# Nanobody edits at the interface of a GNAT family acetyltransferase

Target, an N-acetylglutamate synthase-like GNAT family acetyltransferase from Paenibacillus: MKDFQVELWLREARMEDSVLVTKLIRESFQAQAQQLGLTEAEYPHYVAFEREKDSRERIIDTTVVVLYHLSNVPIGTIGYYAEGNNGIIERLAILPAYRGRSYGKELLQSAENDLFAVHDCQTVSISIAACFEKLQRYYESMKYVAIEKKKYPSLPFEVLHMQKTLDSWRRFYE

Starting nanobody, numbered sequentially like the target: QVQLQESGGGLVQPGGSLRLSCAASGTKSNFFTMGWYRQAPGKERELVASITISDRTNYAESVEGRFTISRDNVKNTLYLQMNSLKPEDTAMYYCRDFFRDSWGQGTQVTVSS

In silico complex, binder last:
């Protein structure tokens, strides 16, 4: 009898996964909320405070993927969708105990491949809090380029918008 | 829906080699986490090898060092190179796409003197 298990695998989320997706996001973004000084009472729509109904809506309206580690342990999630020729990636989340750059890359590459190769996007965009310099460098290492910083009335921090082009992605695909 | 088709199975002597292929079709296909499974007569289907989208590989202990999983994203084809084949490798071999939960039809490998 073999004990071998697939180390990492991905599955598209279904409606029955909404509670799991909510948990993954809330736990993964807790440290960011603390660093930004955010509470759910003041900023209920910030990603760290996602509710199950929000996860259900995203599963219906967009693509949500769950990353599993050995013996079917869920450890992360990502969401994405296409708007015309631009893909939007959001809520890339890895549980704190499983952080290391490799696992997040699995989720990010799955979304990019689907958006660039299947949805024929020309660009893919992400957004982060501009003050998170380490996170910015992570996305730069994945060939995202900072496009603009913007303040939104609903948020107490600047948002950095970053983008990856089809040409940048194609070098790894080919 | 992605469709998977295995090929490359056959009869081979112990110590021989075979290369299995799994072609994906249906739309513009991108491989996600993929695996090769096998099922010997009277046994349950077992995972043999897997490869993630970022090319992390894993192998069952019984085949490590002898089998190599790989893929060609341009051709949308998954491979299993099987070297130093043994009679206990005799089985029907299937490819699986974990993301789409899709299986191929299988290809028979028979290792017999």
């Amino acid at each position: 009898m073999k004990d071998f298990q697939v180390e990492l695998w991905l599955r598209e989320a279904r409606m029955e996964d909404s509670v799991l997706v909510t948990k993954l996001i809330r736990e993964s973004f807790q440290a960011q909320a603390q660093q930004l000084g955010l509470t759910e009472a003041e900023y209920p729509h910030y990603v760290a405070f996602e509710r199950e109904k929000d996860s259900r809506e995203r599963i219906i309206d967009t693509t949500v993927v769950v990353l599993y580690h050995l013996s079917n342990v869920p450890i992360g999630t990502i969401g994405y969708y296409a708007e015309g020729n631009n893909g939007i990636i959001e809520r890339l989340a890895i549980l704190p105990a499983y952080r290391g750059r490799s696992y997040g890359k699995e989720l990010l590459q799955s979304a990019e491949n689907d958006l660039f190769a299947v949805h024929d996007c020309q660009t893919v965009s992400i957004s982060i809090a501009a003050c998170f310099e380490k996170l910015q460098r992570y996305y730069e290492s994945m060939k995202y380029v900072a496009i603009e910083k913007k303040k939104y009335p609903s948020l107490p921090f600047e948002v950095l918008h970053m983008q990856k082009t089809l040409d940048s992605w194609r070098r790894f695909y080919e | 829906q992605v469709q998977l088709q295995e090929s490359g199975g056959g009869l081979v002597q112990p110590g021989g080699s075979l290369r299995l292929s799994c072609a994906a079709s249906g739309t513009k296909s991108n491989f996600f986490t993929m695996g090769w499974y096998r099922q010997a007569p009277g046994k349950e289907r077992e995972l043999v090898a897997s490869i993630t989208i970022s090319d992390r590989t894993n192998y069952a202990e019984s085949v490590e060092g002898r089998f190599t999983i790989s893929r060609d994203n341009v051709k949308n084809t998954l491979y299993l190179q099987m070297n130093s084949l043994k009679p206990e490798d005799t089985a029907m071999y299937y490819c699986r796409d974990f993301f789409r939960d899709s299986w191929g039809q299988g290809t028979q490998v028979t290792v017999s003197s």

Both the structures and the verdicts on binding below were computed from predicted models, not measured.

## CDR1, CDR2 and CDR3 across the target's helix and strand

The mutant Phe32→Trp/Ser50→Lys/Ser54→Thr was a much poorer predicted binder than the starting design, which remained the baseline. In CDR1, Phe32 had packed against the target's Ser110; in CDR2, Ser54 had hydrogen-bonded to Glu106, while Ser50 only grazed Val6. None of the replacements could be placed reliably. The bulk of tryptophan may have fitted poorly beside small Ser110, but the three edits were not separated.

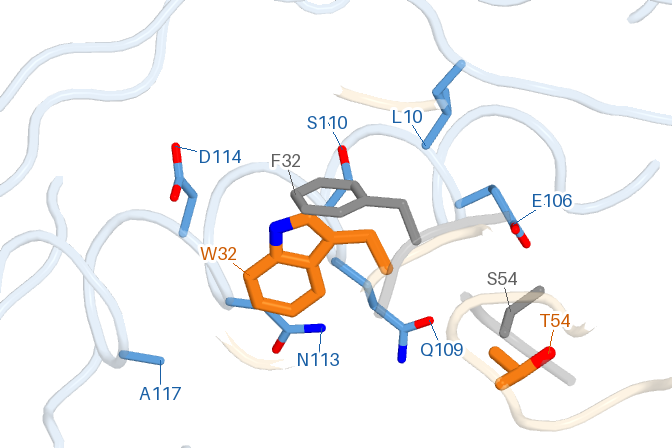
Close-up of Phe32→Trp and Ser54→Thr near target residues Glu106, Ser110 and Asn113, with the old side chains gray, the new ones orange and the target's residues blue. In every panel, a dashed line is a polar contact in that particular model; some don't hold up in repeat predictions, and the text doesn't count them.

With Asn30→His/Asn58→Tyr/Phe99→Arg, predicted affinity fell sharply, and the baseline stood. Phe99, in CDR3, had packed on target residues Leu10, Arg11, Glu12 and Val65. CDR1 Asn30 had hydrogen-bonded to the backbone of Asn113, and CDR2 Asn58 had lain loosely near Gln5 and Glu7. The model gave no dependable contacts for the new residues. A charged arginine probably suited the nonpolar surface of Leu10 and Val65 less well than phenylalanine.

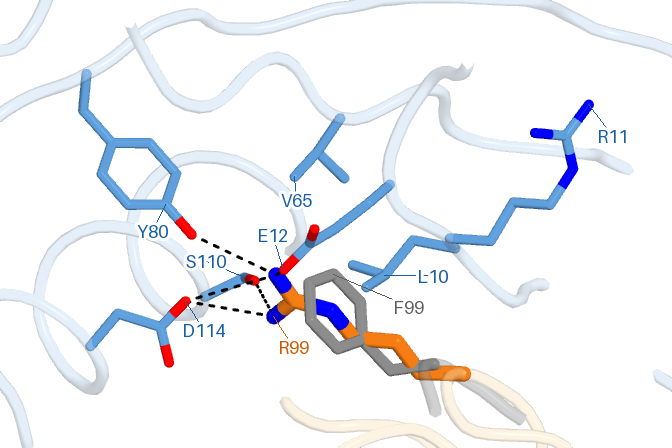
Close-up of Phe99→Arg with target residues Leu10, Arg11, Glu12 and Val65.

The mutant Lys28→Tyr/Ser29→Met/Thr33→Val/Ile53→Arg was far less likely to bind, by the model, so it was set aside. Three edits fell in CDR1. There, Lys28 had paired with the target's Asp120 and packed on Ala117, Thr33 had bonded to the backbone of Leu8 and packed on Trp9, and Ser29 had made only slight contact with Tyr173. In CDR2, Ile53 had packed on Glu106, Gln109, Ser110 and Asn113. The new contacts were too uncertain to read. Tyrosine cannot replace lysine's positive charge opposite Asp120, which may have contributed.

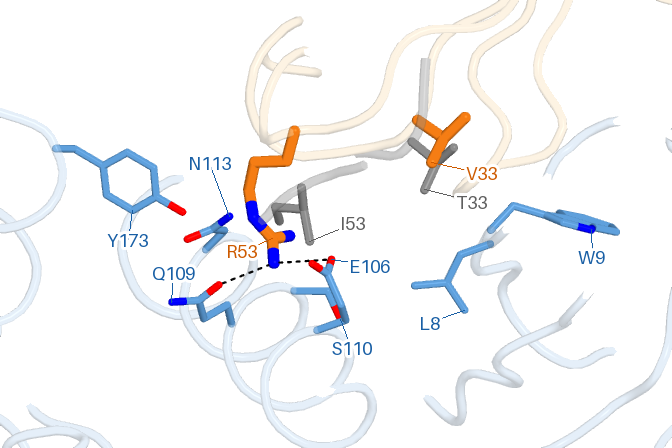
Close-up of Ile53→Arg and Thr33→Val with target residues Leu8, Trp9, Glu106 and Ser110.

Asn30→Tyr/Arg56→Gln/Phe98→Ile was predicted to bind worse than the baseline, which did not change. CDR2 Arg56 had formed a salt bridge with the target's Glu7 and packed on Leu8 and Tyr103. CDR3 Phe98 had packed on Val6 and Trp9, and Asn30 had held the backbone of Asn113. The mutant's own contacts were unclear. Glutamine carries no charge to pair with Glu7, a plausible part of the loss.

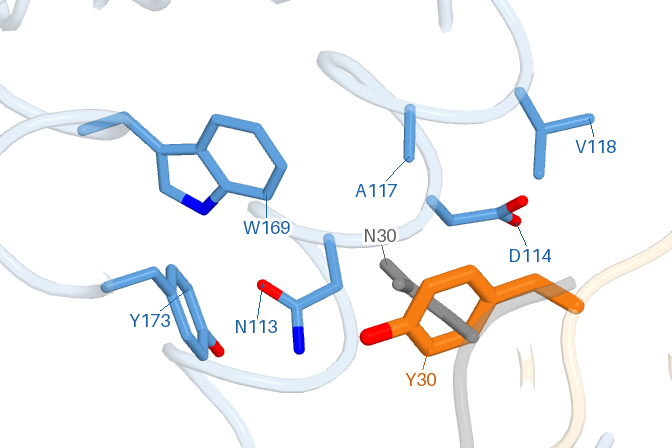
Close-up of Asn30→Tyr with target residues Asn113, Ala117, Val118 and Tyr173.

## The CDR2 edge beside Glu7

Arg56→Ser, a lone edit, was predicted to impair binding, and the baseline kept its arginine. That residue had reached the target's Glu7, Leu8 and Tyr103, whereas no trustworthy contact could be assigned to Ser56. Here the drop belongs to the one substitution: serine is short and uncharged, so it likely gave up both the charge pairing and the packing.

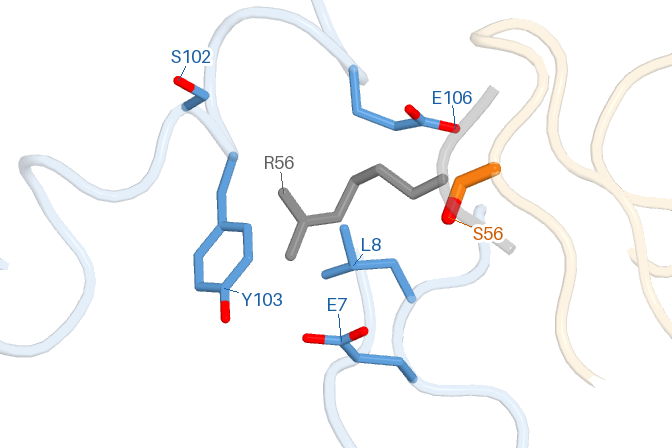
Close-up of Arg56→Ser with target residues Glu7, Leu8 and Tyr103.

Phe32→Ile/Thr33→Trp/Asn58→Tyr/Tyr59→Thr proved a much poorer predicted binder, leaving the baseline in place. Phe32 had met the target's Ser110, and Thr33 had met Leu8 and Trp9; Asn58 sat loosely by Gln5 and Glu7, and its CDR2 neighbor Tyr59 had no lasting contact. How the replacements sat was unresolved. Tryptophan is far larger than threonine and may have crowded the strand at position 33.

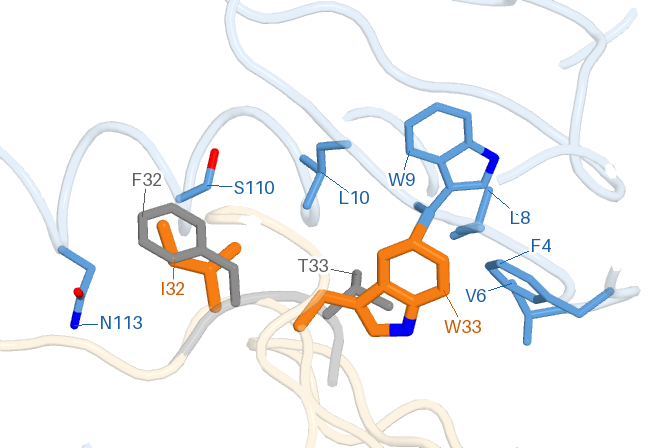
Close-up of Thr33→Trp and Phe32→Ile with target residues Leu8, Trp9, Leu10 and Ser110.

Asn58→Lys, again alone, gave a poorer predicted binder, and the baseline was retained. Asn58 had only brushed the target's Gln5 and Glu7. A lysine might have been expected to attract Glu7, yet no firm contact emerged, and the contacts do not explain the decline.

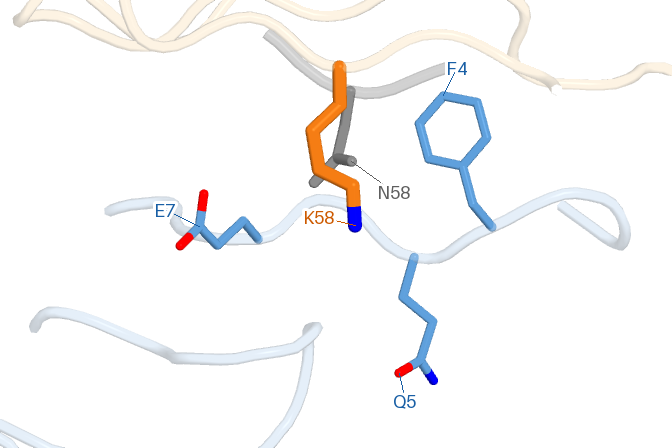
Close-up of Asn58→Lys with target residues Phe4, Gln5 and Glu7.

For Thr52→Arg/Asn58→Met/Phe98→Trp/Phe99→Met, predicted affinity dropped by a wide margin, and the baseline was unaltered. CDR2 Thr52 had hydrogen-bonded to the target's Glu106 and packed on it and Leu8. Phe98 had covered Val6 and Trp9, and Phe99 had covered Leu10 to Glu12 and Val65. The mutant's arrangement could not be trusted. Methionine lacks an aromatic ring, which may have weakened the fit at position 99, though four edits arrived together.

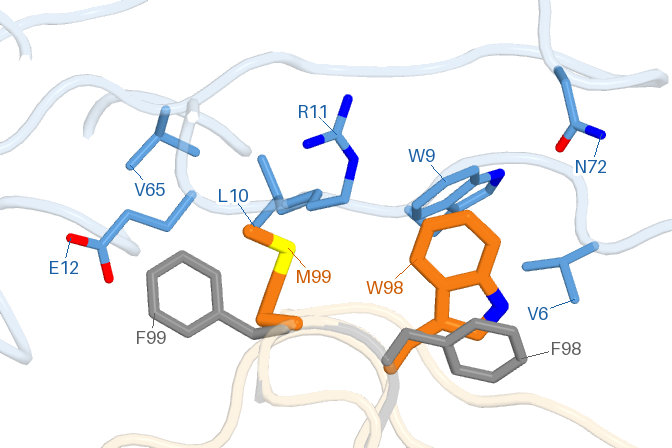
Close-up of Phe99→Met and Phe98→Trp, laid onto the earlier design's pose, with target residues Val6, Trp9, Leu10 and Val65.

## The CDR2 tip beside Glu106 and Ser110

Ile53→Pro, made alone, was predicted to improve binding and became the new baseline. Ile53 had packed on target residues Glu106, Gln109, Ser110 and Asn113, with its backbone bonded to Glu106. Pro53 packed on Leu10, Gln109 and Ser110, and the backbone of neighboring Ser54 now bonded to Glu106. CDR1 Phe31 gained packing on Asn113 and Ala117, while Lys28 lost its salt bridge with Asp120. Compact, nonpolar proline may simply have suited the spot beside Leu10.

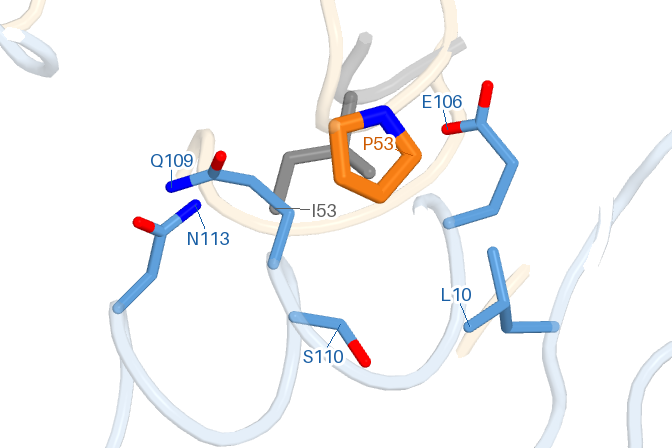
Close-up of Ile53→Pro with target residues Leu10, Glu106, Gln109 and Ser110.

Phe31→Val/Phe32→Trp/Thr52→Ser was much less likely to bind, by the model, than the proline-bearing baseline, which was kept. Phe31 had spread over the target's Asn113, Ala117, Val118 and Tyr173; Val31 reached only Asn113. Trp32 moved from Ser110 to Asp114. Ser52 kept the hydrogen bond to Glu106 but lost the packing. Valine's smaller side chain probably explains the reduced coverage, and perhaps some of the loss.

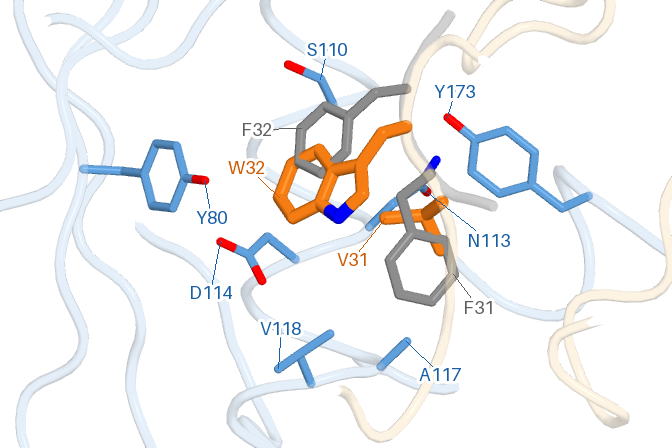
Close-up of Phe31→Val and Phe32→Trp with target residues Ser110, Asn113, Asp114, Ala117 and Tyr173.

Ser54→Gln/Arg56→Asp/Phe98→Lys was predicted to bind far worse, and it was not carried forward. Ser54 had bonded to the target's Glu106 and packed on Lys105, Arg56 had paired with Glu7, and Phe98 had packed on Val6 and Trp9. No contact of the new residues was reliable. Aspartate would place a negative charge near negative Glu7, a likely source of repulsion.

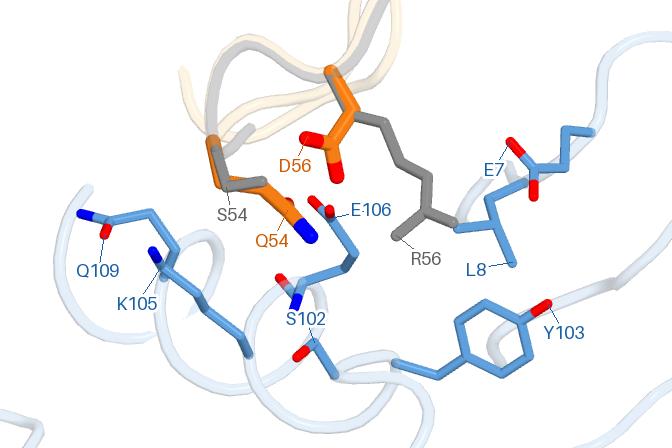
Close-up of Arg56→Asp and Ser54→Gln, laid onto the earlier design's pose, with target residues Glu7, Leu8, Lys105 and Glu106.

Phe32→Trp/Thr52→Ile/Phe98→Leu was another much poorer predicted binder, so the baseline held. Trp32 kept Ser110 and added Asp114. Ile52 packed on the target's Leu8, Leu10 and Glu106 but no longer hydrogen-bonded to Glu106, and Leu98 kept Trp9 while losing Val6. Isoleucine has no polar group to offer Glu106, which may have outweighed its extra packing.

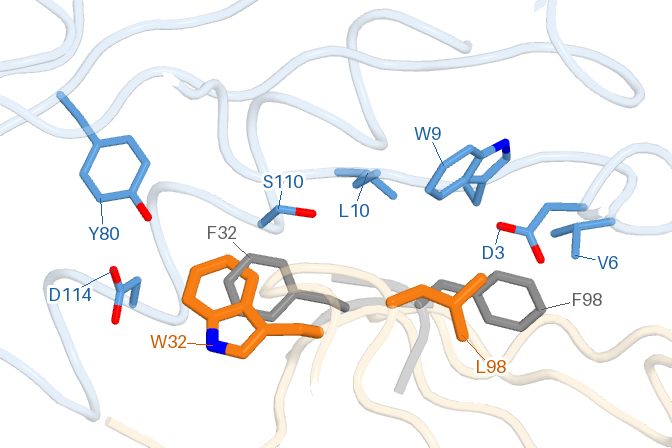
Close-up of Phe98→Leu and Phe32→Trp with target residues Val6, Trp9, Ser110 and Asp114.

Phe32→Gln/Pro53→Lys/Phe98→Ile brought a large fall in predicted affinity, and the baseline remained. Pro53 had packed on the target's Leu10, Gln109 and Ser110, Phe32 on Ser110, and Phe98 on Val6 and Trp9. Where the new side chains went was uncertain. Lysine's charge probably sat less comfortably by Leu10 than proline, but the trial does not isolate that effect.

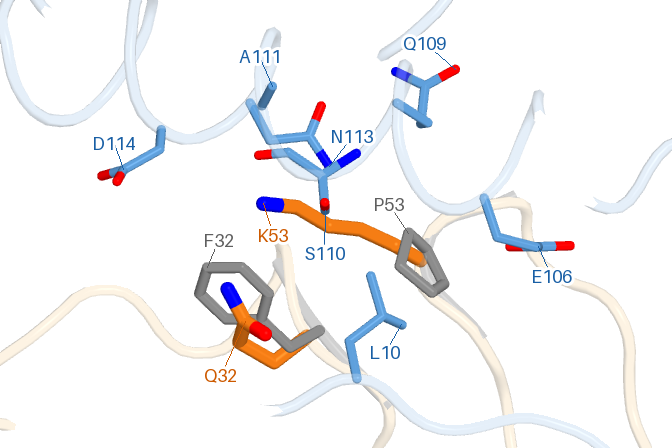
Close-up of Pro53→Lys and Phe32→Gln, laid onto the earlier design's pose, with target residues Leu10, Gln109, Ser110 and Asn113.

## CDR1 beside the strand from Leu8 to Leu10

Asn30→Val/Thr33→Ser/Tyr59→Ser was a far better predicted binder and became the baseline. Thr33 had bonded to the backbone of the target's Leu8 and packed on Trp9; Ser33 instead bonded to the backbone of Leu10 and packed on that residue. Position 30 had no steady contact before or after, and position 59 stayed loosely near Phe4. Elsewhere, Phe32 gained Asn113, Thr52 gained Leu8 and Asn58 gained Glu7, while Phe99 lost Leu10. Serine's small size may have allowed the closer approach to Leu10, but credit cannot be divided among the edits.

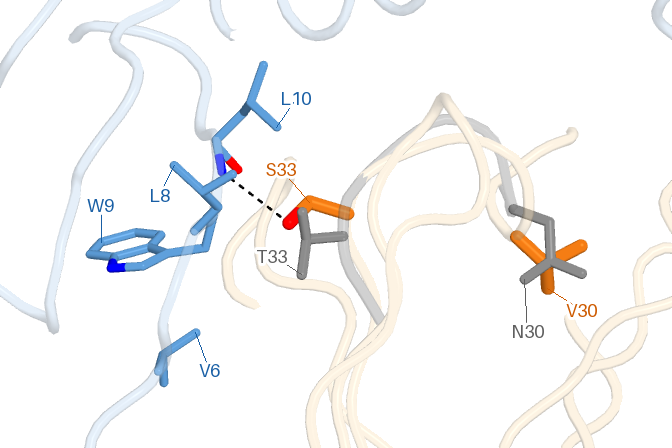
Close-up of Thr33→Ser and Asn30→Val with target residues Leu8, Trp9 and Leu10.

Phe32→Asp/Ser33→Glu/Pro53→Leu/Phe99→Val was predicted to impair binding severely, and the baseline was unchanged. Phe32 had packed on target residues Ser110, Asn113 and Asp114, Ser33 had held Leu10, and Pro53 had packed nearby. Phe99 had packed on Arg11, Glu12 and Val65, with backbone bonds to Leu10 and Glu12. The mutant's contacts could not be settled. Aspartate at position 32 would probably have been repelled by Asp114.

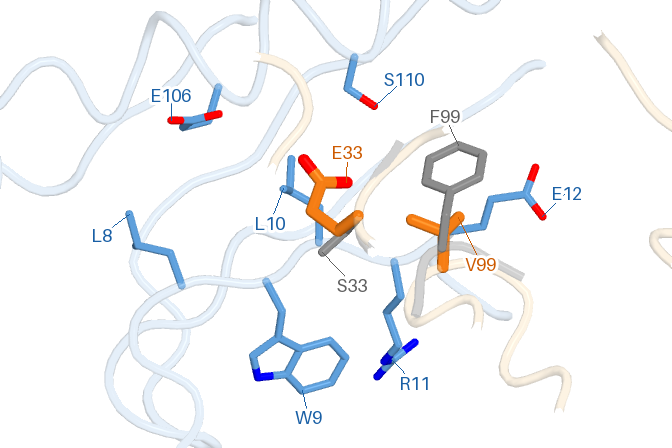
Close-up of Phe99→Val and Ser33→Glu, laid onto the earlier design's pose, with target residues Leu10, Arg11, Glu12 and Glu106.

Phe31→Leu/Phe32→Arg/Pro53→Ile/Ser54→Gly was a poorer predicted binder than the baseline, which stayed. Arg32 hydrogen-bonded to the target's Tyr80 and Ser110 and formed a salt bridge with Asp114. Ile53 regained its backbone bond to Glu106, and Gly54 kept its own. Lys28 and Val30 also gained contacts, with Ala117 and Asn113. Against this, Ser33 shifted its bond from Leu10 to Leu8, and Leu31 touched nothing steadily. The added polar contacts do not account for the decline.

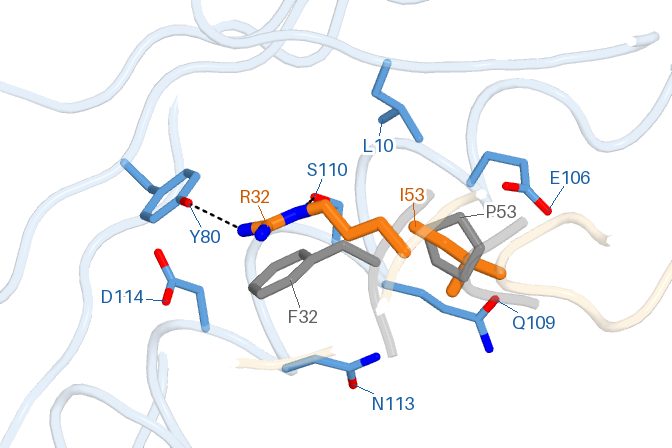
Close-up of Pro53→Ile and Phe32→Arg with target residues Leu10, Tyr80, Glu106, Ser110 and Asp114.

Ser33→Tyr/Arg56→Lys/Thr57→Val/Ser59→Thr was much less likely to bind, by the model, and the baseline survived. Tyr33 packed widely on the target, from Val6 to Leu10, and bonded to the backbone of Leu8. Lys56 kept a positive charge but only skimmed Glu106, losing Arg56's salt bridges with Glu7 and Glu106. Positions 57 and 59 made no steady contact. The larger tyrosine may have displaced neighbors, since Leu47, Thr52 and Asn58 each lost packing.

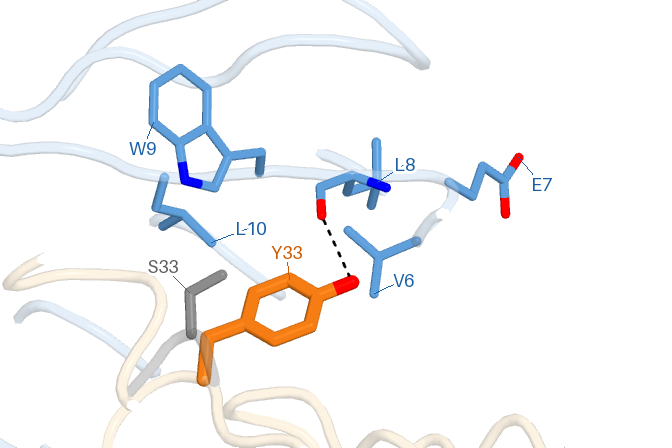
Close-up of Ser33→Tyr with target residues Val6, Leu8, Trp9 and Leu10.

## CDR1 and CDR3 around Ser110 and Tyr80

Phe32→Gln/Ser54→Gly/Arg56→Asn/Phe99→Tyr was a better predicted binder and replaced the baseline. Gln32 hydrogen-bonded to the target's Asn113 and to the backbone of Ser110. Tyr99 kept its backbone bonds to Leu10 and Glu12, packed on Leu10, Val65 and Ser110, and added a hydrogen bond to Tyr80. Gly54 retained only its backbone bond to Glu106, while Asn56 exchanged Arg56's broad contacts for one hydrogen bond to Glu106. CDR3 Arg100 gained a salt bridge with Glu12. Tyrosine's pairing of an aromatic ring with a polar group plausibly helped, though the four edits were not tested apart.

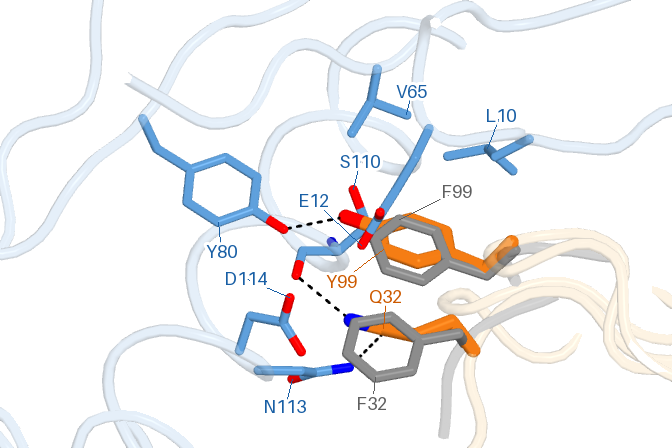
Close-up of Phe99→Tyr and Phe32→Gln with target residues Leu10, Val65, Tyr80, Ser110 and Asn113.

This last mutant was the best overall, and a far better predicted binder than the starting design.

Final nanobody: QVQLQESGGGLVQPGGSLRLSCAASGTKSVFQSMGWYRQAPGKERELVASITPGDNTNSAESVEGRFTISRDNVKNTLYLQMNSLKPEDTAMYYCRDFYRDSWGQGTQVTVSS

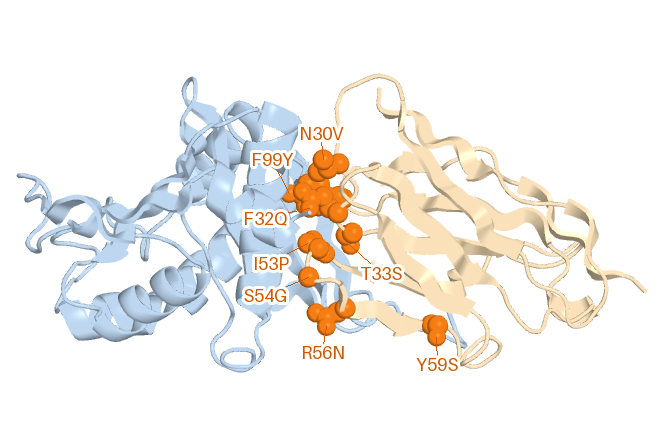
The whole final complex, with the target pale blue, the binder pale orange and the side chains that differ from the start shown as orange spheres.

## What this target wants from a binder

The predictions favor an aromatic CDR3 contact on the target's strand. Position 99 did best as tyrosine, and phenylalanine served earlier; arginine, methionine and valine appeared only in poorer mutants. Phe98, over Val6 and Trp9, was never replaced successfully, though always in company.

In CDR1, position 33 favored small, polar serine beside Leu10; valine, tryptophan, glutamate and tyrosine all came with losses. Position 32 is less settled: glutamine featured in both a losing and a winning mutant, while tryptophan failed in three combinations.

In CDR2, proline at position 53 has the clearest support, having beaten isoleucine alone. Thr52 should keep both its hydrogen bond to Glu106 and its packing. Asn58 is best left, since lysine alone was predicted to do harm. At position 56, serine alone was worse than arginine, yet asparagine entered with the final improvement, so the need for a positive charge there remains open.

Positive charge does have a place opposite the target's acidic residues: in the final model, Lys28 met Asp120 and Arg100 met Glu12 and Asp114. The predictions advise against charge facing the nonpolar strand, bulk at position 33, and counting contacts as proof, because some mutants gained several and still fared worse.